An aspartate sits on one helix of this bacterial YCII-related domain-containing protein, with an arginine a turn before it and a leucine a turn after. Together with a nearby strand, it formed part of the site covered by a designed nanobody (VHH). Every structure and binding outcome described here was computed, and none was measured.

Target sequence: MQFLIIAHDGTDEGALERRMAVREPHIIGARAMKAAGTMIVGGAILDDDGRMIGSSCIVEMPDRAAVDAWLASDPYVTAGVWREIEVRPFRCAQLD

Starting nanobody: QVQLVETGGGLVQPGGSLRLSCTASGFTFSNDAMYWVRQAPGKGLEWLSGISYDGSFTSYARSVKGRFTISRDNAKNTLYLQMNSLQPDDTAVYFCVKLIRTSGIYRLGDYWGQGTQVTVSS

The predicted pose of the binder on its target:
Amino acid sequence: MQFLIIAHDGTDEGALERRMAVREPHIIGARAMKAAGTMIVGGAILDDDGRMIGSSCIVEMPDRAAVDAWLASDPYVTAGVWREIEVRPFRCAQLD
Amino acid sequence: QVQLVETGGGLVQPGGSLRLSCTASGFTFSNDAMYWVRQAPGKGLEWLSGISYDGSFTSYARSVKGRFTISRDNAKNTLYLQMNSLQPDDTAVYFCVKLIRTSGIYRLGDYWGQGTQVTVSS
């Protein structure tokens, strides 16, 4: 089952510093998810000046409870990088 | 309804220690990441520390890393912050917070308790 994640960072002056401080462990986790087939695609949301202001990804997981468990453990959540996260059921188009 | 109640604040001398507790109810505590934030007089909220739902991952703001330790006891629905080497700049109201889910959206805490005052002073 696929889910679309749209996450927004905080809007305070320290928001980007918080993101950069824990980006390495977040990317390590995302690479493990990609290798396991649970991360389909992911990336940073940028503002018009190219500054990172959030994240979006599509994940493959059994159910919403699995998504909730992942979010509870992700460094961007536990370190307070993502301040608002939308989770929606999703269906990737077959484009191959 | 989500309730978070902070205790353990007080007056302490520079270099001293305090342990804050946060008792949680109204949700399944062991399913959620938890956070400590603080607000000093005349300043905005400062994120301090986070802990994953099972305690396996922790993170700290640079200002408190090495001095503060976050922990949790899921059997007691309680979050802790051990604060060592306290300095006057640590004077603030301390709050525990969590993400709140509304209509498929997670948002870091519109709801927190009264907080607990920590004052570091000679």

Residues are numbered sequentially along each chain, without an antibody scheme. At the start, the binder's CDR3 ran along target strand residues R83 to V87 and reached that aspartate, D68. CDR1, CDR2 and part of the framework gathered around target T78. Each step made substitutions in the parent sequence, the best design up to that point, and a variant replaced it only by ranking higher.

## Step 1: Y106G

Y106G was predicted to be deleterious. This CDR3 tyrosine had hydrogen-bonded to target D68, rested against L71 and I85, and paired its backbone with I85. The variant could not be placed confidently, plausibly because glycine removes the whole side chain and loosens the backbone.

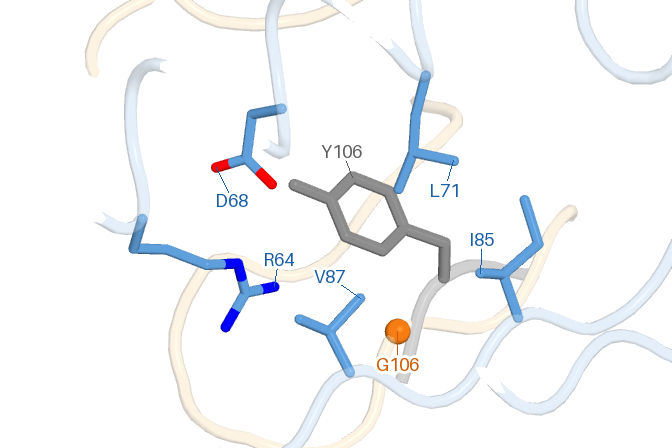
Y106G, with the old side chain in gray, the new residue in orange and target R64, D68, L71, I85 and V87 in blue. Each close-up shows one of several predicted models, with close polar atoms joined by dashes; some don't hold up in repeat predictions, and the text doesn't count them.

## Step 2: G50N

G50N ranked lower than the parent sequence. The CDR2 glycine had only grazed target T78, and asparagine gave no reliable complex. There may be little room for a side chain here.

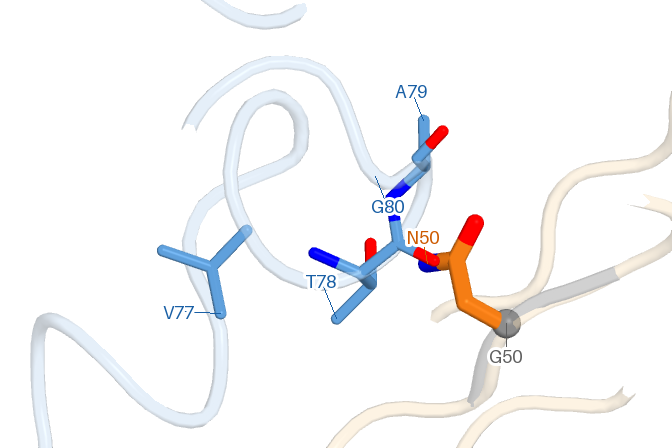
G50N laid onto the parent's pose, with target V77, T78, A79 and G80.

## Step 3: G104T

G104T was expected to reduce affinity. This CDR3 glycine had shared a backbone hydrogen bond with target V87. Threonine branches close to the main chain and might crowd that pairing, though the variant's pose was too uncertain to show it.

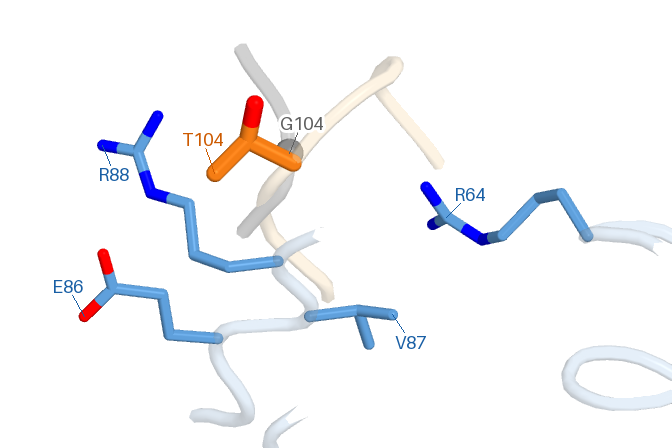
G104T beside target R64, E86, V87 and R88.

## Step 4: G50M

G50M came out behind in the prediction, and its binding mode was uncertain. With both a polar and a hydrophobic replacement for glycine disfavored near target T78, size seemed a likelier obstacle than polarity.

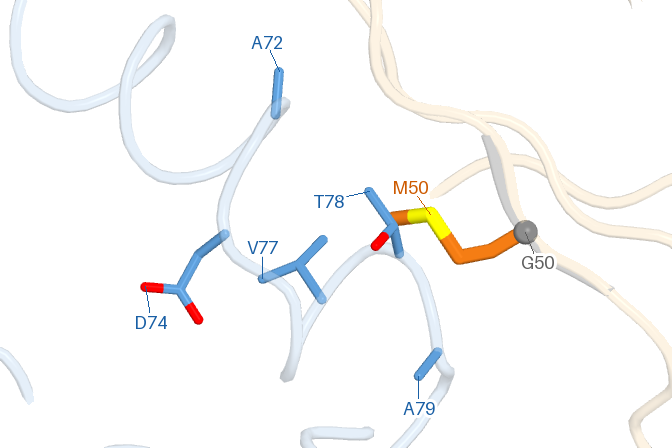
G50M laid onto the parent's pose, with target A72, D74, V77, T78 and A79.

## Step 5: F57M/G104K

The pair F57M/G104K was predicted to bind worse. It removed a CDR2 aromatic ring that had covered target P25, P75 and T78, and put a long, positive side chain near target R64 and R88. Poorer packing or charge repulsion could each have contributed, but no dependable pose emerged and the two effects could not be separated.

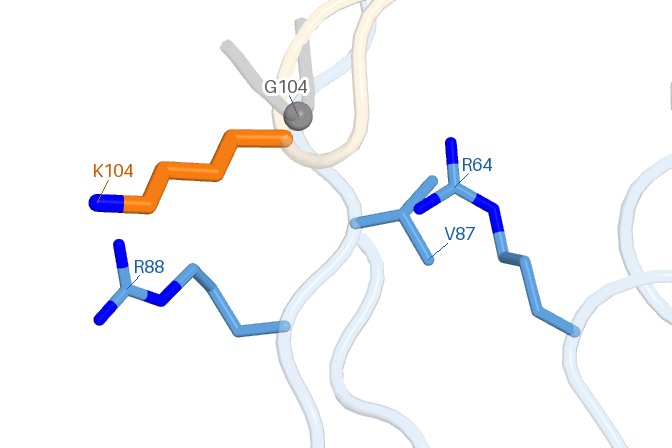
G104K with target R64, V87 and R88.

## Step 6: S103G

S103G ranked higher and entered the parent sequence. Neither serine nor glycine kept a consistent contact with the target, so the contacts did not explain the gain. Glycine may have let CDR3 turn more easily just before meeting the target strand.

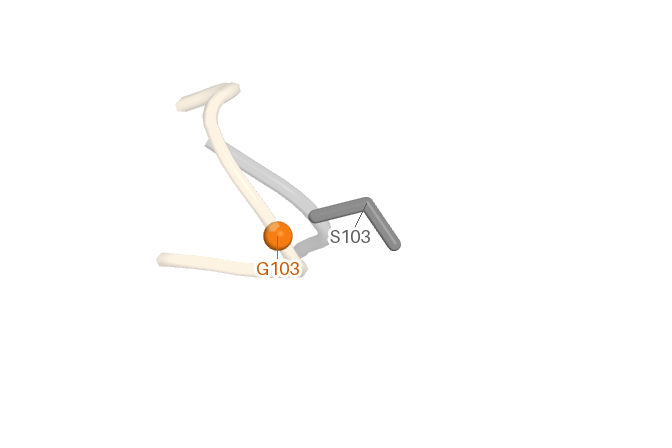
S103G, with no target residue near enough to be drawn.

## Step 7: Y106W/R107W

Y106W/R107W fell far behind in the prediction. In the parent, Y106 had bonded to target D68 and nestled against L71, I85 and V87, while R107 had formed a salt bridge with target E84. Two tryptophans added bulk and removed both the hydroxyl and the charge. The complex could not be modelled with confidence, and either substitution might have been responsible.

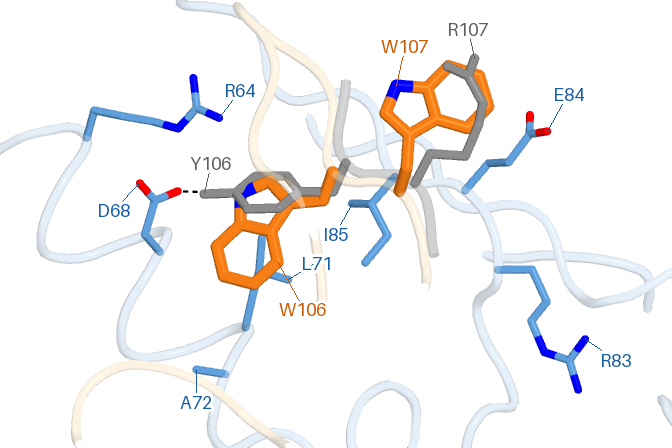
Y106W/R107W among target R64, D68, L71, A72, R83, E84 and I85.

## Step 8: Y106F

Y106F was predicted to be deleterious. Phenylalanine keeps the ring that had lain against target L71, I85 and V87, but lacks the hydroxyl suited to D68. The variant's placement was unreliable, yet the comparison suggested that the hydroxyl itself mattered.

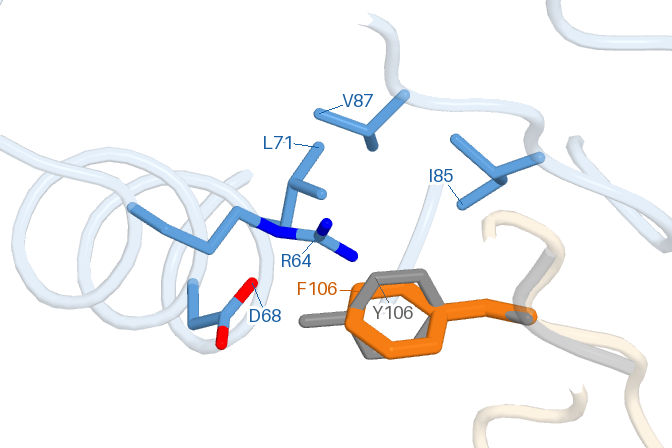
Y106F with target R64, D68, L71, I85 and V87.

## Step 9: A33Y/R101Y

With A33Y/R101Y, the design ranked far lower. A33 in CDR1 had only brushed target V77 and T78. R101 in CDR3 had formed a salt bridge with target D68, while lying against the similarly charged R64. Tyrosine would ease that repulsion but give up the salt bridge, and a ring at position 33 might not fit. No trustworthy pose was available to distinguish these effects.

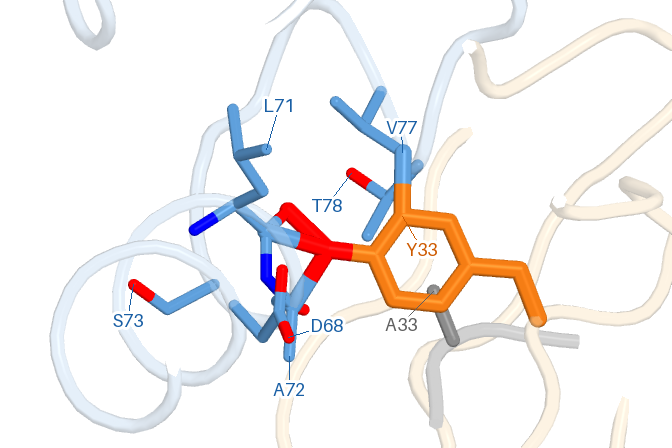
A33Y near target D68, L71, A72, S73, V77 and T78.

## Step 10: Y53N

Y53N was expected to enhance affinity and was carried forward. In the parent, this CDR2 tyrosine had made only glancing contact with target A72. Asparagine settled against A72 and gained a hydrogen bond between the two backbones. The smaller residue probably let the loop approach the helix more closely.

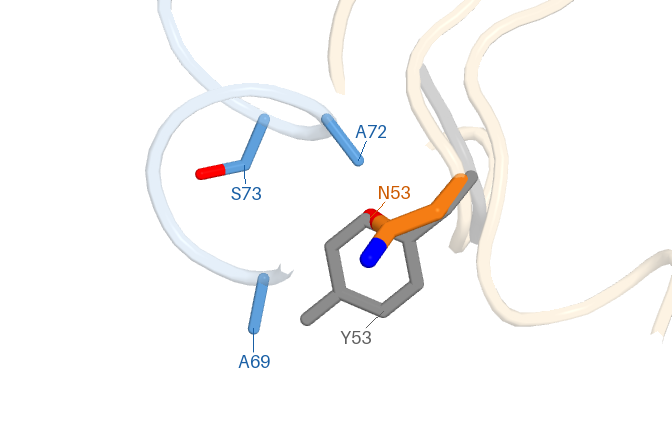
Y53N beside target A69, A72 and S73.

## Step 11: Y106R

Y106R was predicted to bind far worse. In this parent, the tyrosine had hydrogen-bonded to both target R64 and D68 and also contacted L71, I85 and V87. Arginine gave no convincing pose. Its charge could suit D68, but would sit near R64, and its flexible chain is probably a poor stand-in for a ring on a hydrophobic patch.

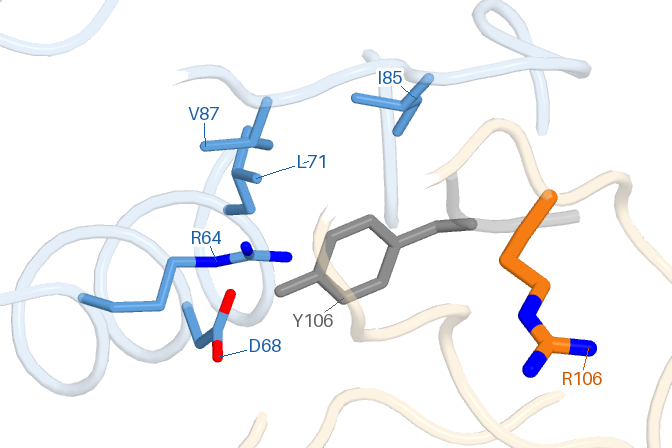
Y106R with target R64, D68, L71, I85 and V87.

## Step 12: S52N/Y106R

S52N/Y106R came out far behind in the prediction. In CDR2, asparagine made firmer contact with target S73 and T78 than serine had. R106 kept the backbone bond to target I85 and formed a salt bridge with D68, and binder L108 gained contacts with target R83. However, the packing against L71, I85 and V87 was gone, and the arginine lay close to positive R64. Given the previous step, Y106R was the likely cause, with the salt bridge apparently unable to replace what tyrosine had supplied.

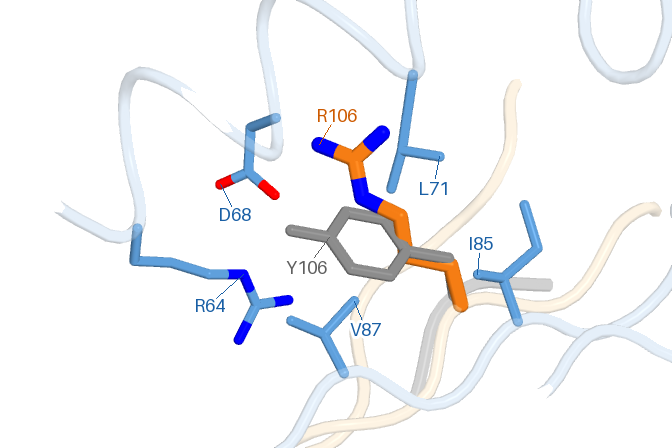
Y106R in the double variant, with target R64, D68, L71, I85 and V87.

## Step 13: N53S

N53S ranked lower. Serine lost the backbone hydrogen bond to target A72 and hardly reached that residue, while binder F57 lost a contact with target V22. Being smaller than tyrosine was evidently not enough, and a snug fit against A72 seemed to count.

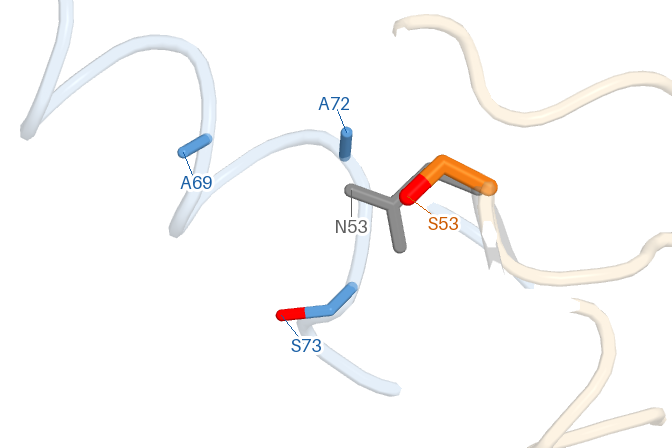
N53S beside target A69, A72 and S73.

## Step 14: S52N/N53P

S52N/N53P was predicted to be beneficial, and both substitutions joined the parent sequence. N52 rested on target T78, which serine had only skimmed. P53 stayed against target A72, although the backbone hydrogen bond disappeared, as did the packing of binder A33 on A72. Proline's rigid ring may have held CDR2 in a suitable shape, but the gain could not be assigned to either substitution alone.

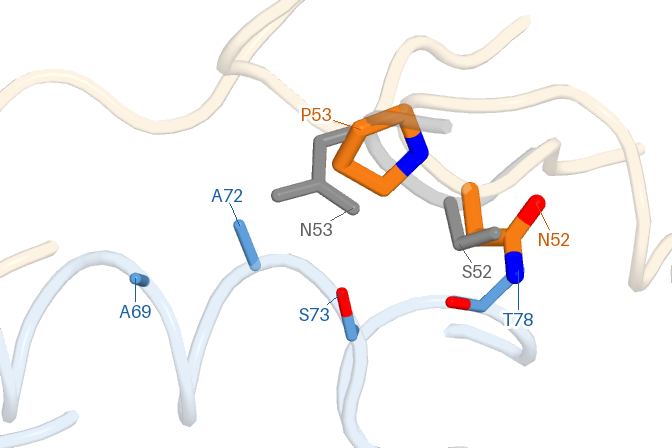
S52N/N53P with target A69, A72, S73 and T78.

## Step 15: A33Y

On its own, A33Y was expected to reduce affinity sharply. The alanine had sat just within reach of target A72 and V77, and the tyrosine variant had no well-defined binding mode. As at position 50, light contact may have marked a tight space. This substitution could also account for much of the loss in step 9, leaving the effect of R101Y unknown.

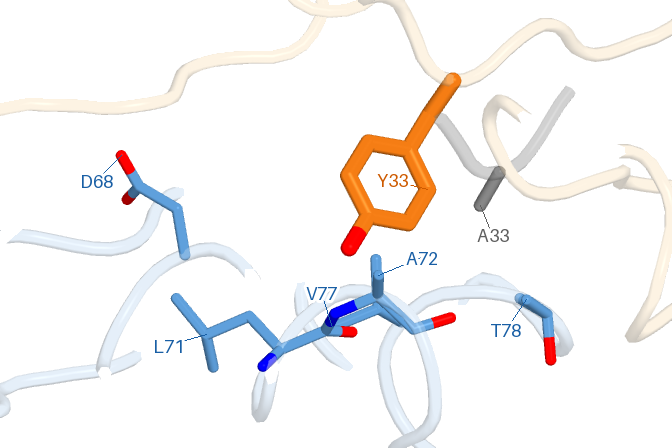
A33Y near target D68, L71, A72, V77 and T78.

## Step 16: Y106F

In the updated parent sequence, Y106F again ranked lower. This time the contacts could be compared. Phenylalanine kept the backbone bond to target I85 and touched D68, L71 and V87, but lost the hydrogen bond to D68 and the packing against I85. Binder F57 also lost contact with target V22. The result supported a role for the tyrosine hydroxyl as a donor to the aspartate.

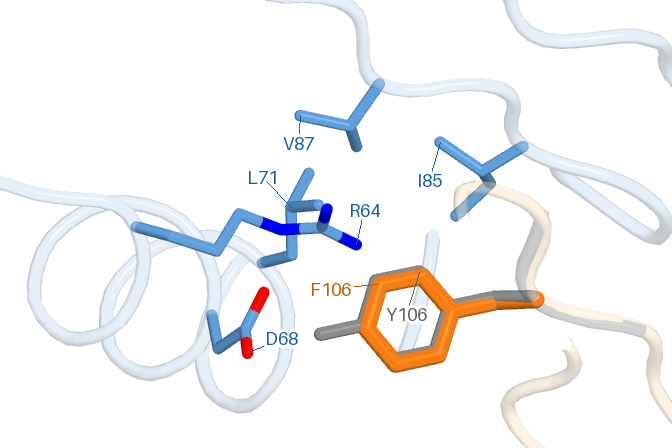
Y106F among target R64, D68, L71, I85 and V87.

## Step 17: G104S

G104S came out ahead in the prediction and was kept. Serine preserved the backbone pairing with target V87 and added both a hydrogen bond and packing with R88. A small, unbranched polar side chain seemed to fit where threonine had not, although threonine had been tried in an earlier parent that lacked G103.

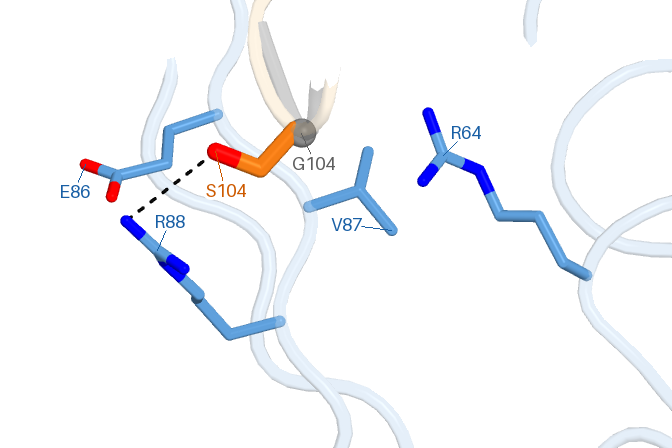
G104S beside target R64, E86, V87 and R88.

## Step 18: N52T

N52T was predicted to be strongly deleterious. Threonine still contacted target T78 and added S73, and binder L108 gained packing against target R83. However, binder F57 lost its contact with T78. The branched side chain may have displaced that ring, though the contacts did not fully explain so large a drop.

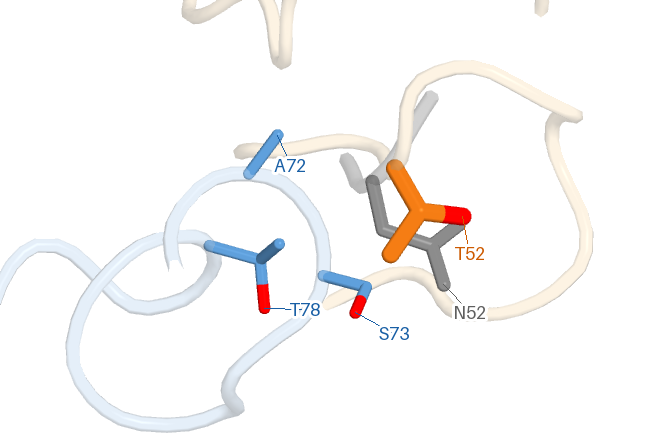
N52T with target A72, S73 and T78.

## Step 19: P53A

P53A ranked far lower than the parent sequence. Proline had sat firmly against target A72, whereas alanine scarcely met it. As with serine here, a short side chain probably left the contact unfilled, and losing the ring may also have loosened the loop.

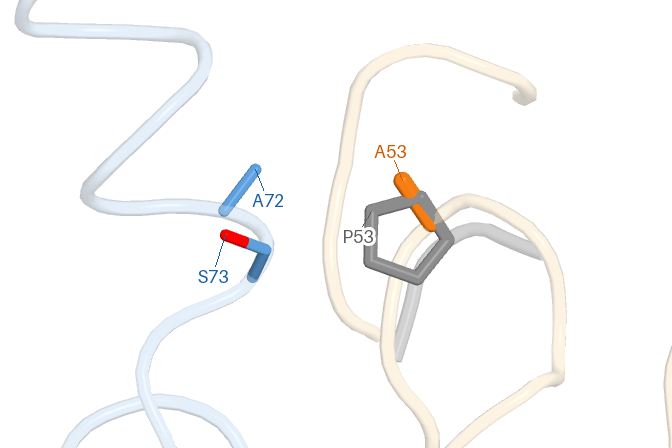
P53A beside target A72 and S73.

## The final design

The best design overall was the one from step 17. It carried S52N/Y53P/S103G/G104S relative to the start, ranked far higher than the start, and had a confidently predicted interface.

Final nanobody: QVQLVETGGGLVQPGGSLRLSCTASGFTFSNDAMYWVRQAPGKGLEWLSGINPDGSFTSYARSVKGRFTISRDNAKNTLYLQMNSLQPDDTAVYFCVKLIRTGSIYRLGDYWGQGTQVTVSS

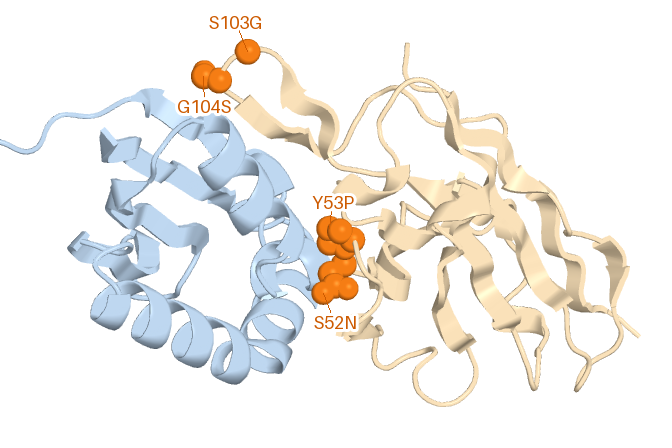
The whole final complex, with the target in pale blue, the binder in pale orange and the side chains that differ from the start as orange spheres.

## What this target wants from a binder

The predictions favored a CDR3 that paired with the target strand, through backbone bonds from binder positions 104, 106 and 108 to V87, I85 and R83. Tyrosine at 106 was the clearest preference, offering a hydroxyl to target D68 and a ring to L71 and I85. Serine at 104 reached target R88, and glycine was preferred to serine at 103. Binder R101 and R107 supplied salt bridges to D68 and E84, though neither was tested alone.

Along the target's helices, the favored CDR2 had asparagine at 52 against T78, proline at 53 against A72, and phenylalanine at 57 across V22, P25, P75 and T78. The unaltered binder residues Y35, W47 and R62 extended the interface to target V77, R18 and E17, respectively.

The predictions disfavored larger side chains at binder positions 33 and 50, threonine at 52 or 104, alanine or serine at 53, and every replacement tried for Y106, even one that gained a salt bridge.